# Shaping a minibinder against the HspR repressor

The site on the bacterial transcriptional repressor HspR poses a problem of fit. It is mostly helical and rich in leucine, valine and methionine, interrupted by a short loop and a few polar or charged side chains. A binder has to cover this greasy surface without burying polar groups that lack a partner.

Target sequence: MNEEKHRPRYVIHIAAELVGVKTHTLRYYERSGLVKPQRSPGNIRLYSEDDLETLRRVRNLMDDLGVNMAGVEVINNMLEKMTEMAREVDRLHAELRRLQQE

Starting minibinder, 92 residues: GLDIDEDSTLDEVMKEADKFLDEYAKKGDKKQAKAIKKFLKEIKDDSDDLNDEELAKPIRFILKKADGGESPADVVNELAAFVLVYLLAKAS

The two are predicted to dock like this:
């Protein structure tokens, strides 16, 4: 709505300070698709005021749930393994059906 | 132990999670348990029936760790982390 809230303003170190998190946390949030800061020439991340509002909401949610980034990584790894196991089970079932038909 | 197996529906899994969190709140972190319950309810209310196993499988896996001897606090922390990861994925 207000175009100034979407205007890129803050480099990662300033954004991290304004949100109250470490810069590696902001990189993780971007990797997770939660925030997509614009990039300047030279590929420098620039966060808008709207980006900061989103980041503060995520930080508050992590505080409410008592979760840190290490916990997030553990769960992400668990979910990836569960997906890979499901695919392997499907592959084995398909192979069994193929062998039973032959 | 918990009344959960591989055929448990999302509704059944959520009921068992609520029961586990209610028991944990009696002697553990009541505020954390309440927050997890609140967000699990919001996630379920927003979910599409087509996504039931995407929600049910991880929660079931985490709750079954209590049957395997993991402490209630560790199970609750894993539920909290799952809720966060899920909400982050949905917010994108």
């Amino acid at each position: 709505m207000n175009e100034e809230k979407h205007r890129p303003r803050y480099v990662i170190h300033i954004a991290a300070e304004l949100v109250g998190v470490k810069t590696h946390t902001l990189r993780y949030y971007e990797r997770s698709g939660l925030v997509k800061p614009q990039r300047s020439p030279g590929n420098i991340r620039l966060y808008s005021e709207d980006d900061l509002e989103t980041l503060r909401r995520v930080r508050n949610l992590m505080d409410d749930l008592g979760v840190n980034m290490a916990g997030v990584e553990v769960i992400n790894n668990m979910l990836e393994k569960m997906t890979e196991m499901a695919r392997e089970v499907d592959r084995l079932h398909a192979e069994l059906r193929r062998l039973q038909q032959e | 132990g918990l009344d959960i197996d591989e055929d448990s529906t999302l509704d059944e899994v959520m009921k068992e999670a609520d029961k586990f969190l209610d028991e944990y709140a009696k002697k553990g972190d009541k505020k954390q348990a309440k927050a997890i319950k609140k967000f699990l309810k919001e996630i379920k209310d927003d979910s599409d029936d087509l996504n039931d196993e995407e929600l049910a499988k991880p929660i079931r896996f985490i709750l079954k760790k209590a049957d395997g001897g993991e402490s209630p606090a560790d199970v609750v922390n894993e539920l909290a982390a799952f809720v966060l990861v899920y909400l982050l994925a949905k917010a994108s």

Binder helix 4 lies across target residues from L34 to L79, helix 3 meets target M78, L79 and M82, and helix 2 reaches target L61 and L65. Each step mutates the incumbent, the best design so far. All structures and mutation effects come from computation, not from experiment.

## Step 1: A80H + F82L

A80H + F82L, both in helix 4, gives a large predicted loss. In the incumbent, A80 rests on target L65, and F82 on target I75 and L79. The variant has no reliably modelled placement. Histidine may crowd a space suited to alanine, or leucine may cover less than the ring, but the effects cannot be separated.

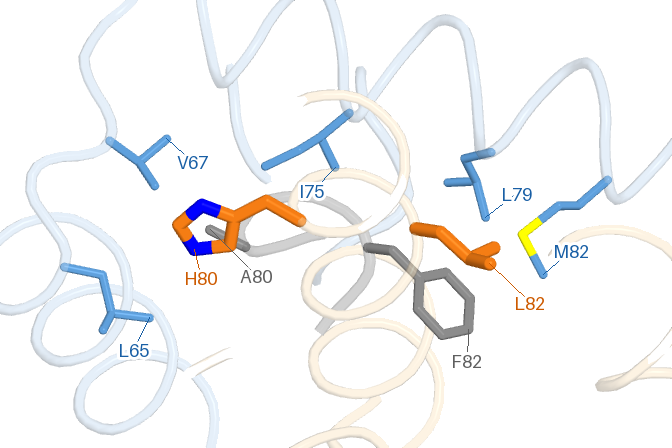
A80H + F82L near target L65, I75 and L79, with old side chains gray, new ones orange and target residues blue. Throughout, dashed lines are the polar contacts of just the one model drawn; some don't hold up in repeat predictions, and the text doesn't count them.

## Step 2: E78A + V85A

With E78A + V85A in helix 4, predicted binding is much weaker. Binder E78 only grazes target I75, whereas V85 sits against target V72, I75 and N76. The variant cannot be placed with confidence. Lost hydrophobic bulk at position 85 is a plausible cause, though E78A may contribute.

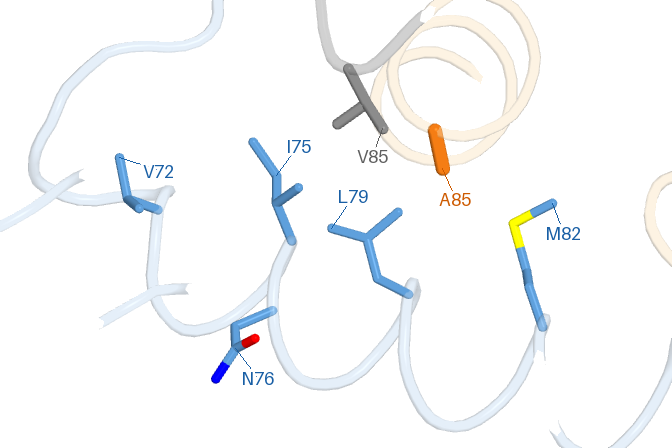
V85A beside target V72, I75 and N76.

## Step 3: A91Y + S92Y

A91Y + S92Y, at the binder's C-terminus, makes a poorer predicted binder. A91 lies at the fringe of target L34 and R57, and S92 at the fringe of target S32 and G33. Neither tyrosine finds a lasting contact, so the rings appear to add bulk without useful packing. Binder P58 picks up target M82, but the starting design stays.

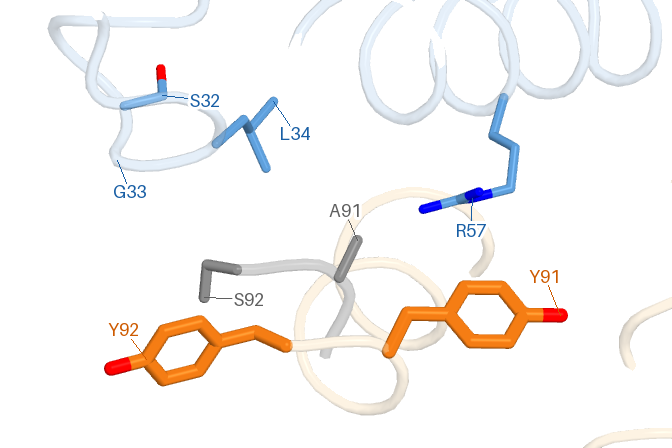
A91Y + S92Y near target S32, G33, L34 and R57.

## Step 4: F39R + V85L

Predicted affinity rises with F39R + V85L, and both mutations enter the incumbent. In helix 2, R39 keeps the phenylalanine's contact with target L65 but gives up L61. Binder L85 meets target V72, I75 and N76 as valine does, and its extra carbon may fill that space better. Elsewhere, binder Q32 adds a hydrogen bond to the target G66 backbone, I62 reaches target I75, and E78 reaches target V74. Neither mutation can be credited alone.

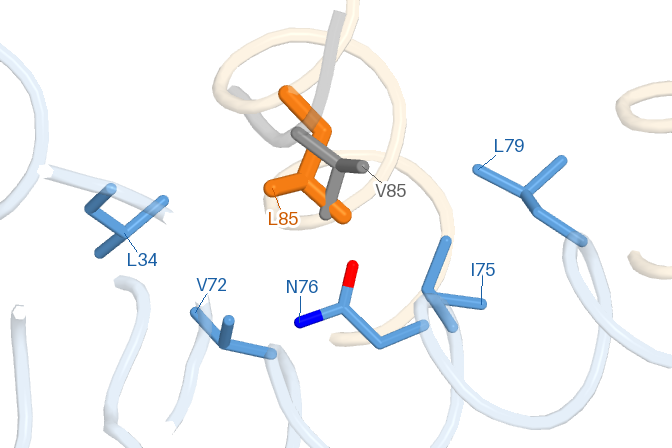
V85L among target L34, V72, I75 and N76.

## Step 5: N77M

N77M, in helix 4, brings a predicted gain and is carried forward. Asparagine hardly reaches target G66 and V67, while methionine lies along G66, V67 and N68. This single mutation owns the gain, probably because a longer, flexible, nonpolar side chain can follow the contour of the target loop.

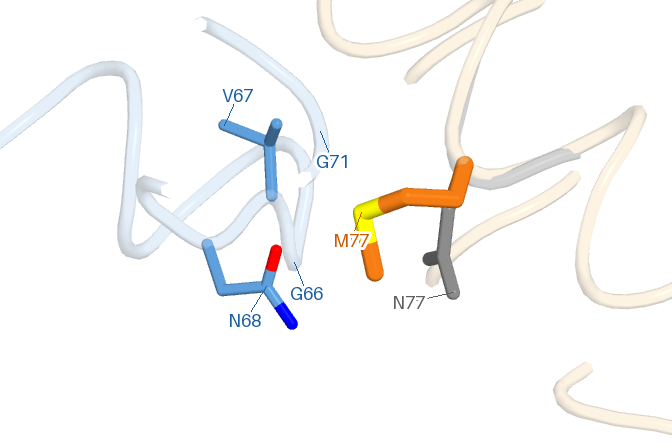
N77M beside target G66, V67 and N68.

## Step 6: M77I + F82Y

Predicted binding is sharply reduced by M77I + F82Y. Binder I77 only brushes target G66, V67 and G71, suggesting that the shorter, branched chain lacks methionine's reach. Y82 retains the ring's contacts with target I75 and L79, though its hydroxyl could be costly among nonpolar neighbours. Binder L88 also loses target R57, while P58 gains target M82.

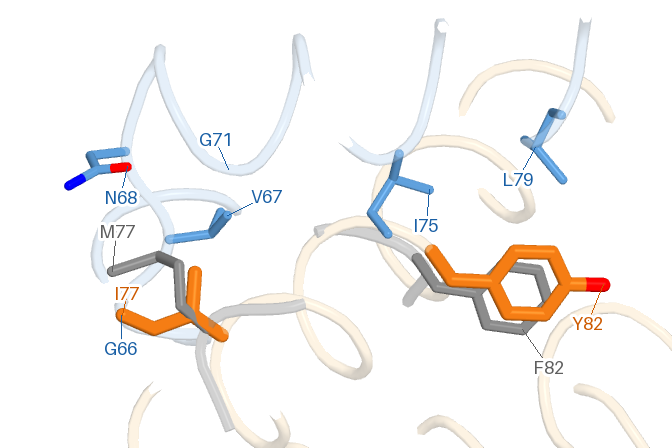
M77I + F82Y with target G66, V67, N68, I75 and L79.

## Step 7: F61L + L88E

F61L + L88E yields a far poorer predicted binder. In the incumbent, F61 of helix 3 covers target M78 and M82, and L88 of helix 4 lies against target R57, V58 and L61. No dependable arrangement emerges for the variant. Glutamate could in principle pair with R57, but burying its charge beside V58 and L61 is probably expensive. Losing the ring at 61 may hurt too.

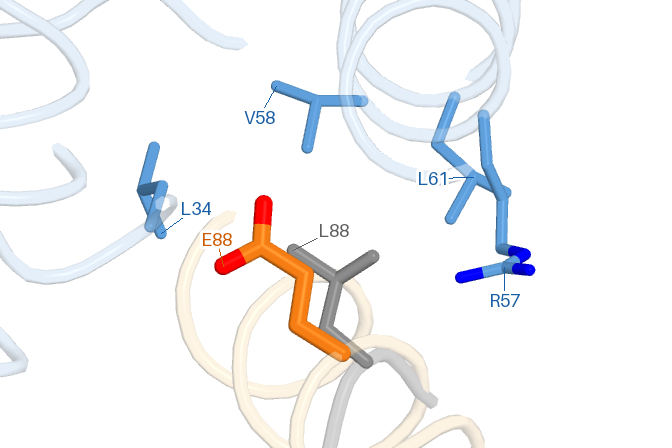
L88E laid onto the earlier design's pose, near target L34, R57, V58 and L61.

## Step 8: M77N + E78A

Under M77N + E78A, predicted affinity falls steeply. The mutations remove the methionine lying on target G66, V67 and N68 and shorten the side chain touching target V74 and I75. The variant's placement is uncertain, so its contacts cannot be read. A loss is consistent with undoing step 5, and the share due to E78A is unknown.

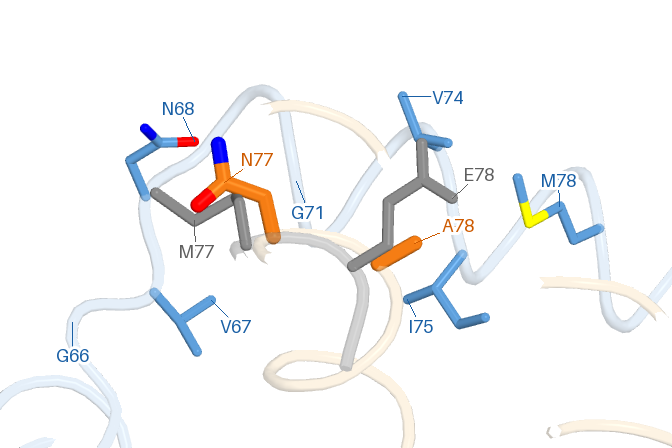
M77N + E78A near target G66, V67, N68, V74 and I75.

## Step 9: E78Q + L88I

E78Q + L88I makes a better predicted binder, which becomes the incumbent. Q78 still touches target V74 and I75, and I88 still touches target R57, V58 and L61. Binder P58 adds target M82, and A81 adds target V72. A neutral amide may suit nonpolar neighbours better than a carboxylate, or isoleucine's branching may fit more closely, but the contacts do not settle which matters.

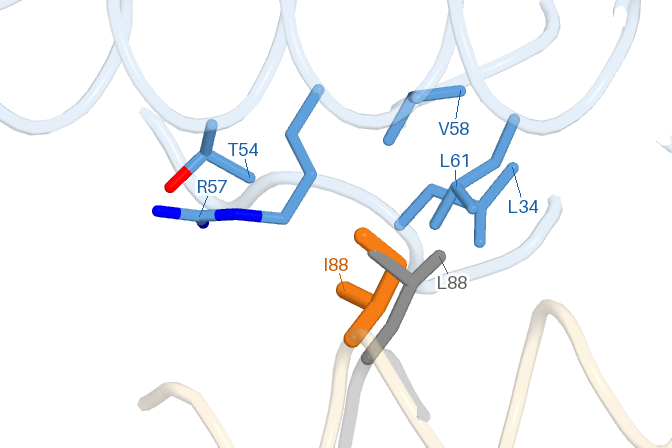
L88I beside target R57, V58 and L61.

## Step 10: F82M

Predicted binding is weaker with F82M. By now binder F82 only skims target I75, and methionine actually settles against that residue more fully. The contacts do not explain this result, a reminder that closer contact need not mean a better design.

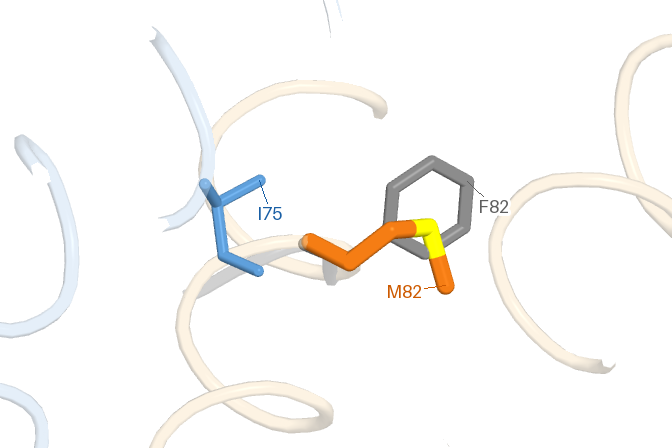
F82M next to target I75.

## Step 11: L84G

L84G, in helix 4, causes a large predicted loss. Leucine nestles among target L34, L61 and M62, whereas glycine scarcely reaches L61, M62 and L65. Binder L85 gains target M62, but A81 loses target V72 and I88 loses target R57. Removing the side chain probably leaves a hydrophobic cavity, and glycine may also loosen the helix.

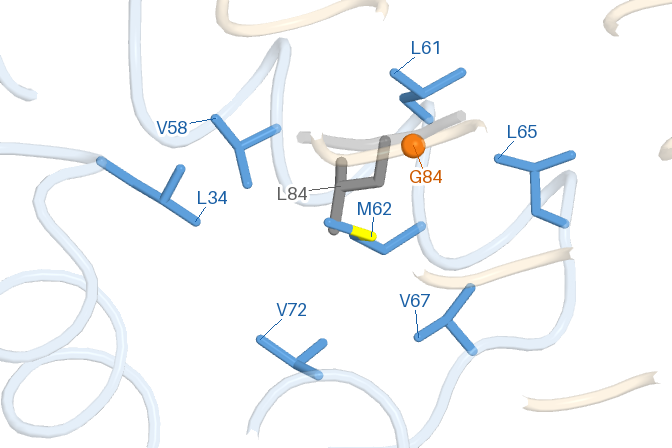
L84G among target L34, L61, M62 and L65.

## Step 12: I62Y + V83L

For I62Y + V83L, predicted binding is greatly reduced. I62 in helix 3 rests on target I75 and M78, but tyrosine only grazes M78. In helix 4, L83 keeps little of valine's contact with target L65. Binder F61, M77 and Q78 also lose target M78, N68 and V74, respectively. Such scattered losses suggest that one or both larger side chains disturb how the binder sits.

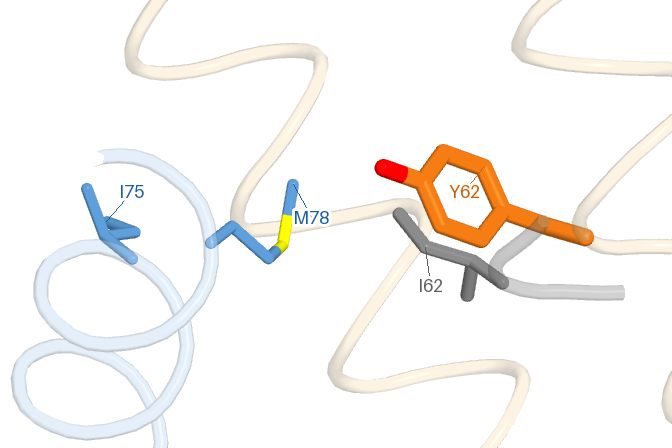
I62Y beside target I75 and M78.

## Step 13: Q32N + A91L

Predicted affinity falls with Q32N + A91L. In helix 2, Q32 hydrogen-bonds to the backbone of target L65 and G66; the shorter N32 bonds to the target D64 backbone and leans on L65. Binder I36 gains target L65, but R39 loses both that contact and the salt bridge it now makes with target D64 in the incumbent. L91 presses on target R57, which alanine hardly reaches. The rearrangement along helix 2 may outweigh this addition, though neither mutation is isolated.

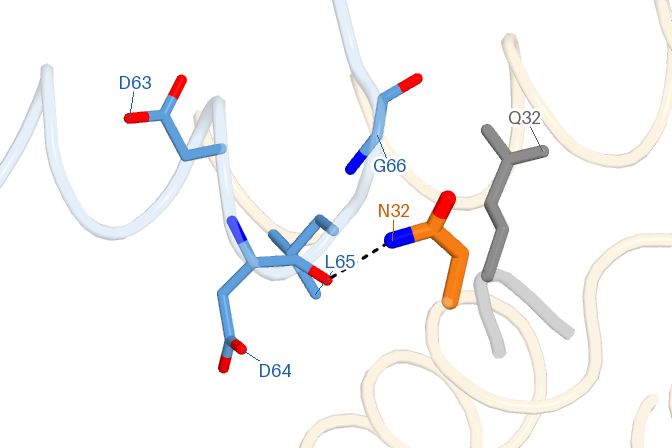
Q32N near target D64, L65 and G66.

## Step 14: Q32N + L84I

Q32N + L84I produces a much poorer predicted binder. It alters both the glutamine bonded to the target L65 and G66 backbone and the leucine seated on target L34, L61 and M62, leaving no trustworthy model of the complex. The loss exceeds that of step 13, hinting that isoleucine's shape is unsuited to position 84, although the absence of A91L clouds the comparison.

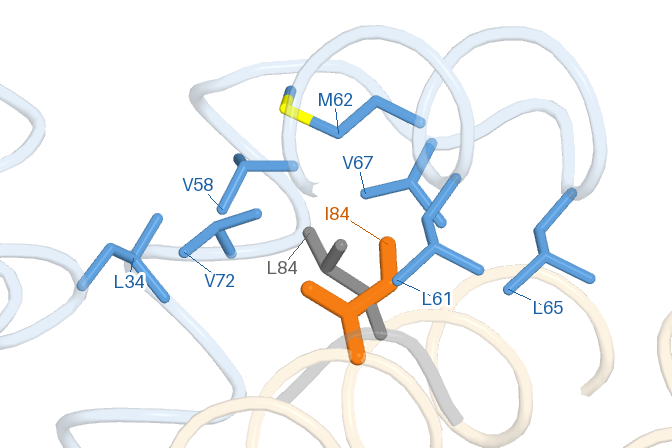
L84I among target L34, V58, L61 and M62.

## Step 15: L87Y

With L87Y in helix 4, predicted binding is far weaker. Leucine sits on target L61, while tyrosine makes only glancing contact. Binder R39 loses target D64 and L65, and A81 loses target G71, although F61 gains target M82. The rigid ring probably fits poorly here and shifts the surrounding interface.

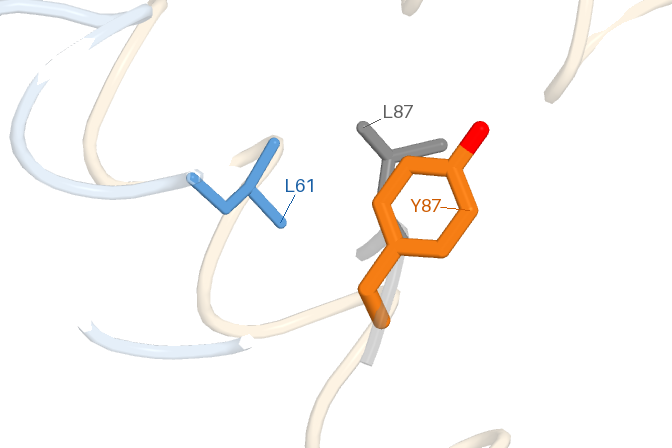
L87Y next to target L61.

## Step 16: A91D

A91D leaves predicted binding essentially unchanged, and the incumbent stays. Alanine is barely within reach of target R57, whereas aspartate lies against it and forms a salt bridge. At the edge of an interface, competition from water may cancel much of an ion pair's benefit.

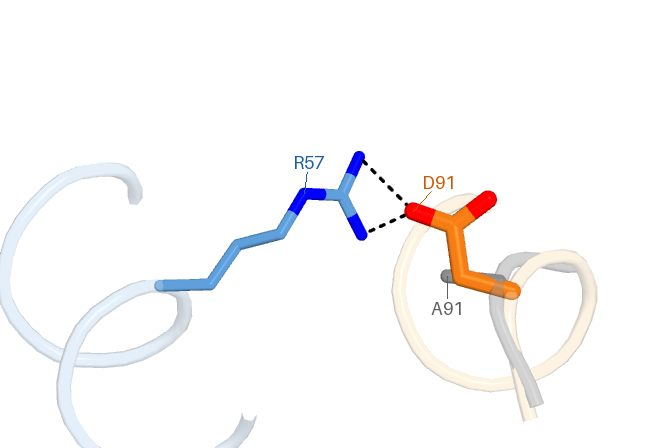
A91D next to target R57.

## The resulting design and what the target wants

The best design comes from step 9 and carries F39R + N77M + E78Q + V85L + L88I. Its predicted binding is much stronger than that of the start, and its interface is modelled with confidence.

Final sequence: GLDIDEDSTLDEVMKEADKFLDEYAKKGDKKQAKAIKKRLKEIKDDSDDLNDEELAKPIRFILKKADGGESPADVVMQLAAFVLLYLIAKAS

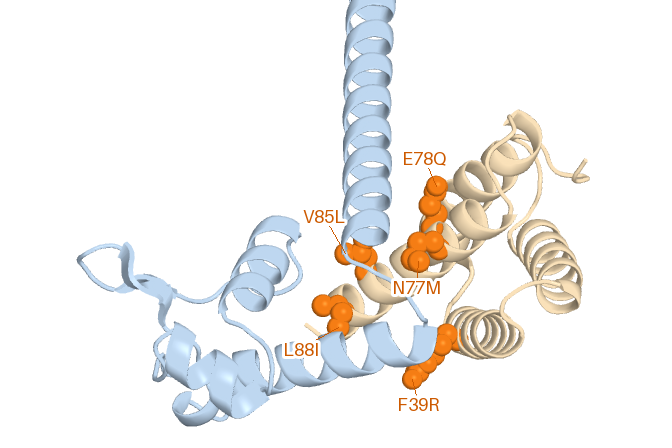
The whole final complex, with the target pale blue, the binder pale orange and side chains that differ from the start as orange spheres.

The predictions favor an aliphatic face on binder helix 4. L84 covers target L34, L61 and M62, L87 meets target L61, L85 sits against target V72 and I75, and I88 reaches target R57 and V58. Small A80, A81 and V83 complete this face. Position 77 does best with flexible methionine along the target loop, and position 82 with phenylalanine, despite its scant contact. Neutral Q78 is favored, although it arrives as part of a pair, as do R39, L85 and I88.

On the flanks, the favored design keeps hydrophobic F61 and I62 against target M78, a glutamine at 32 long enough to reach the target L65 and G66 backbone, and R39 paired with target D64.

The predictions argue most directly against glycine at 84, tyrosine at 87 and methionine at 82. Paired mutations also caution against extra bulk at 62, 80 or 83, shorter side chains at 32, 77 or 85, and a charge at 88. None of the variants altered at the C-terminus brings a predicted gain, even with a new salt bridge.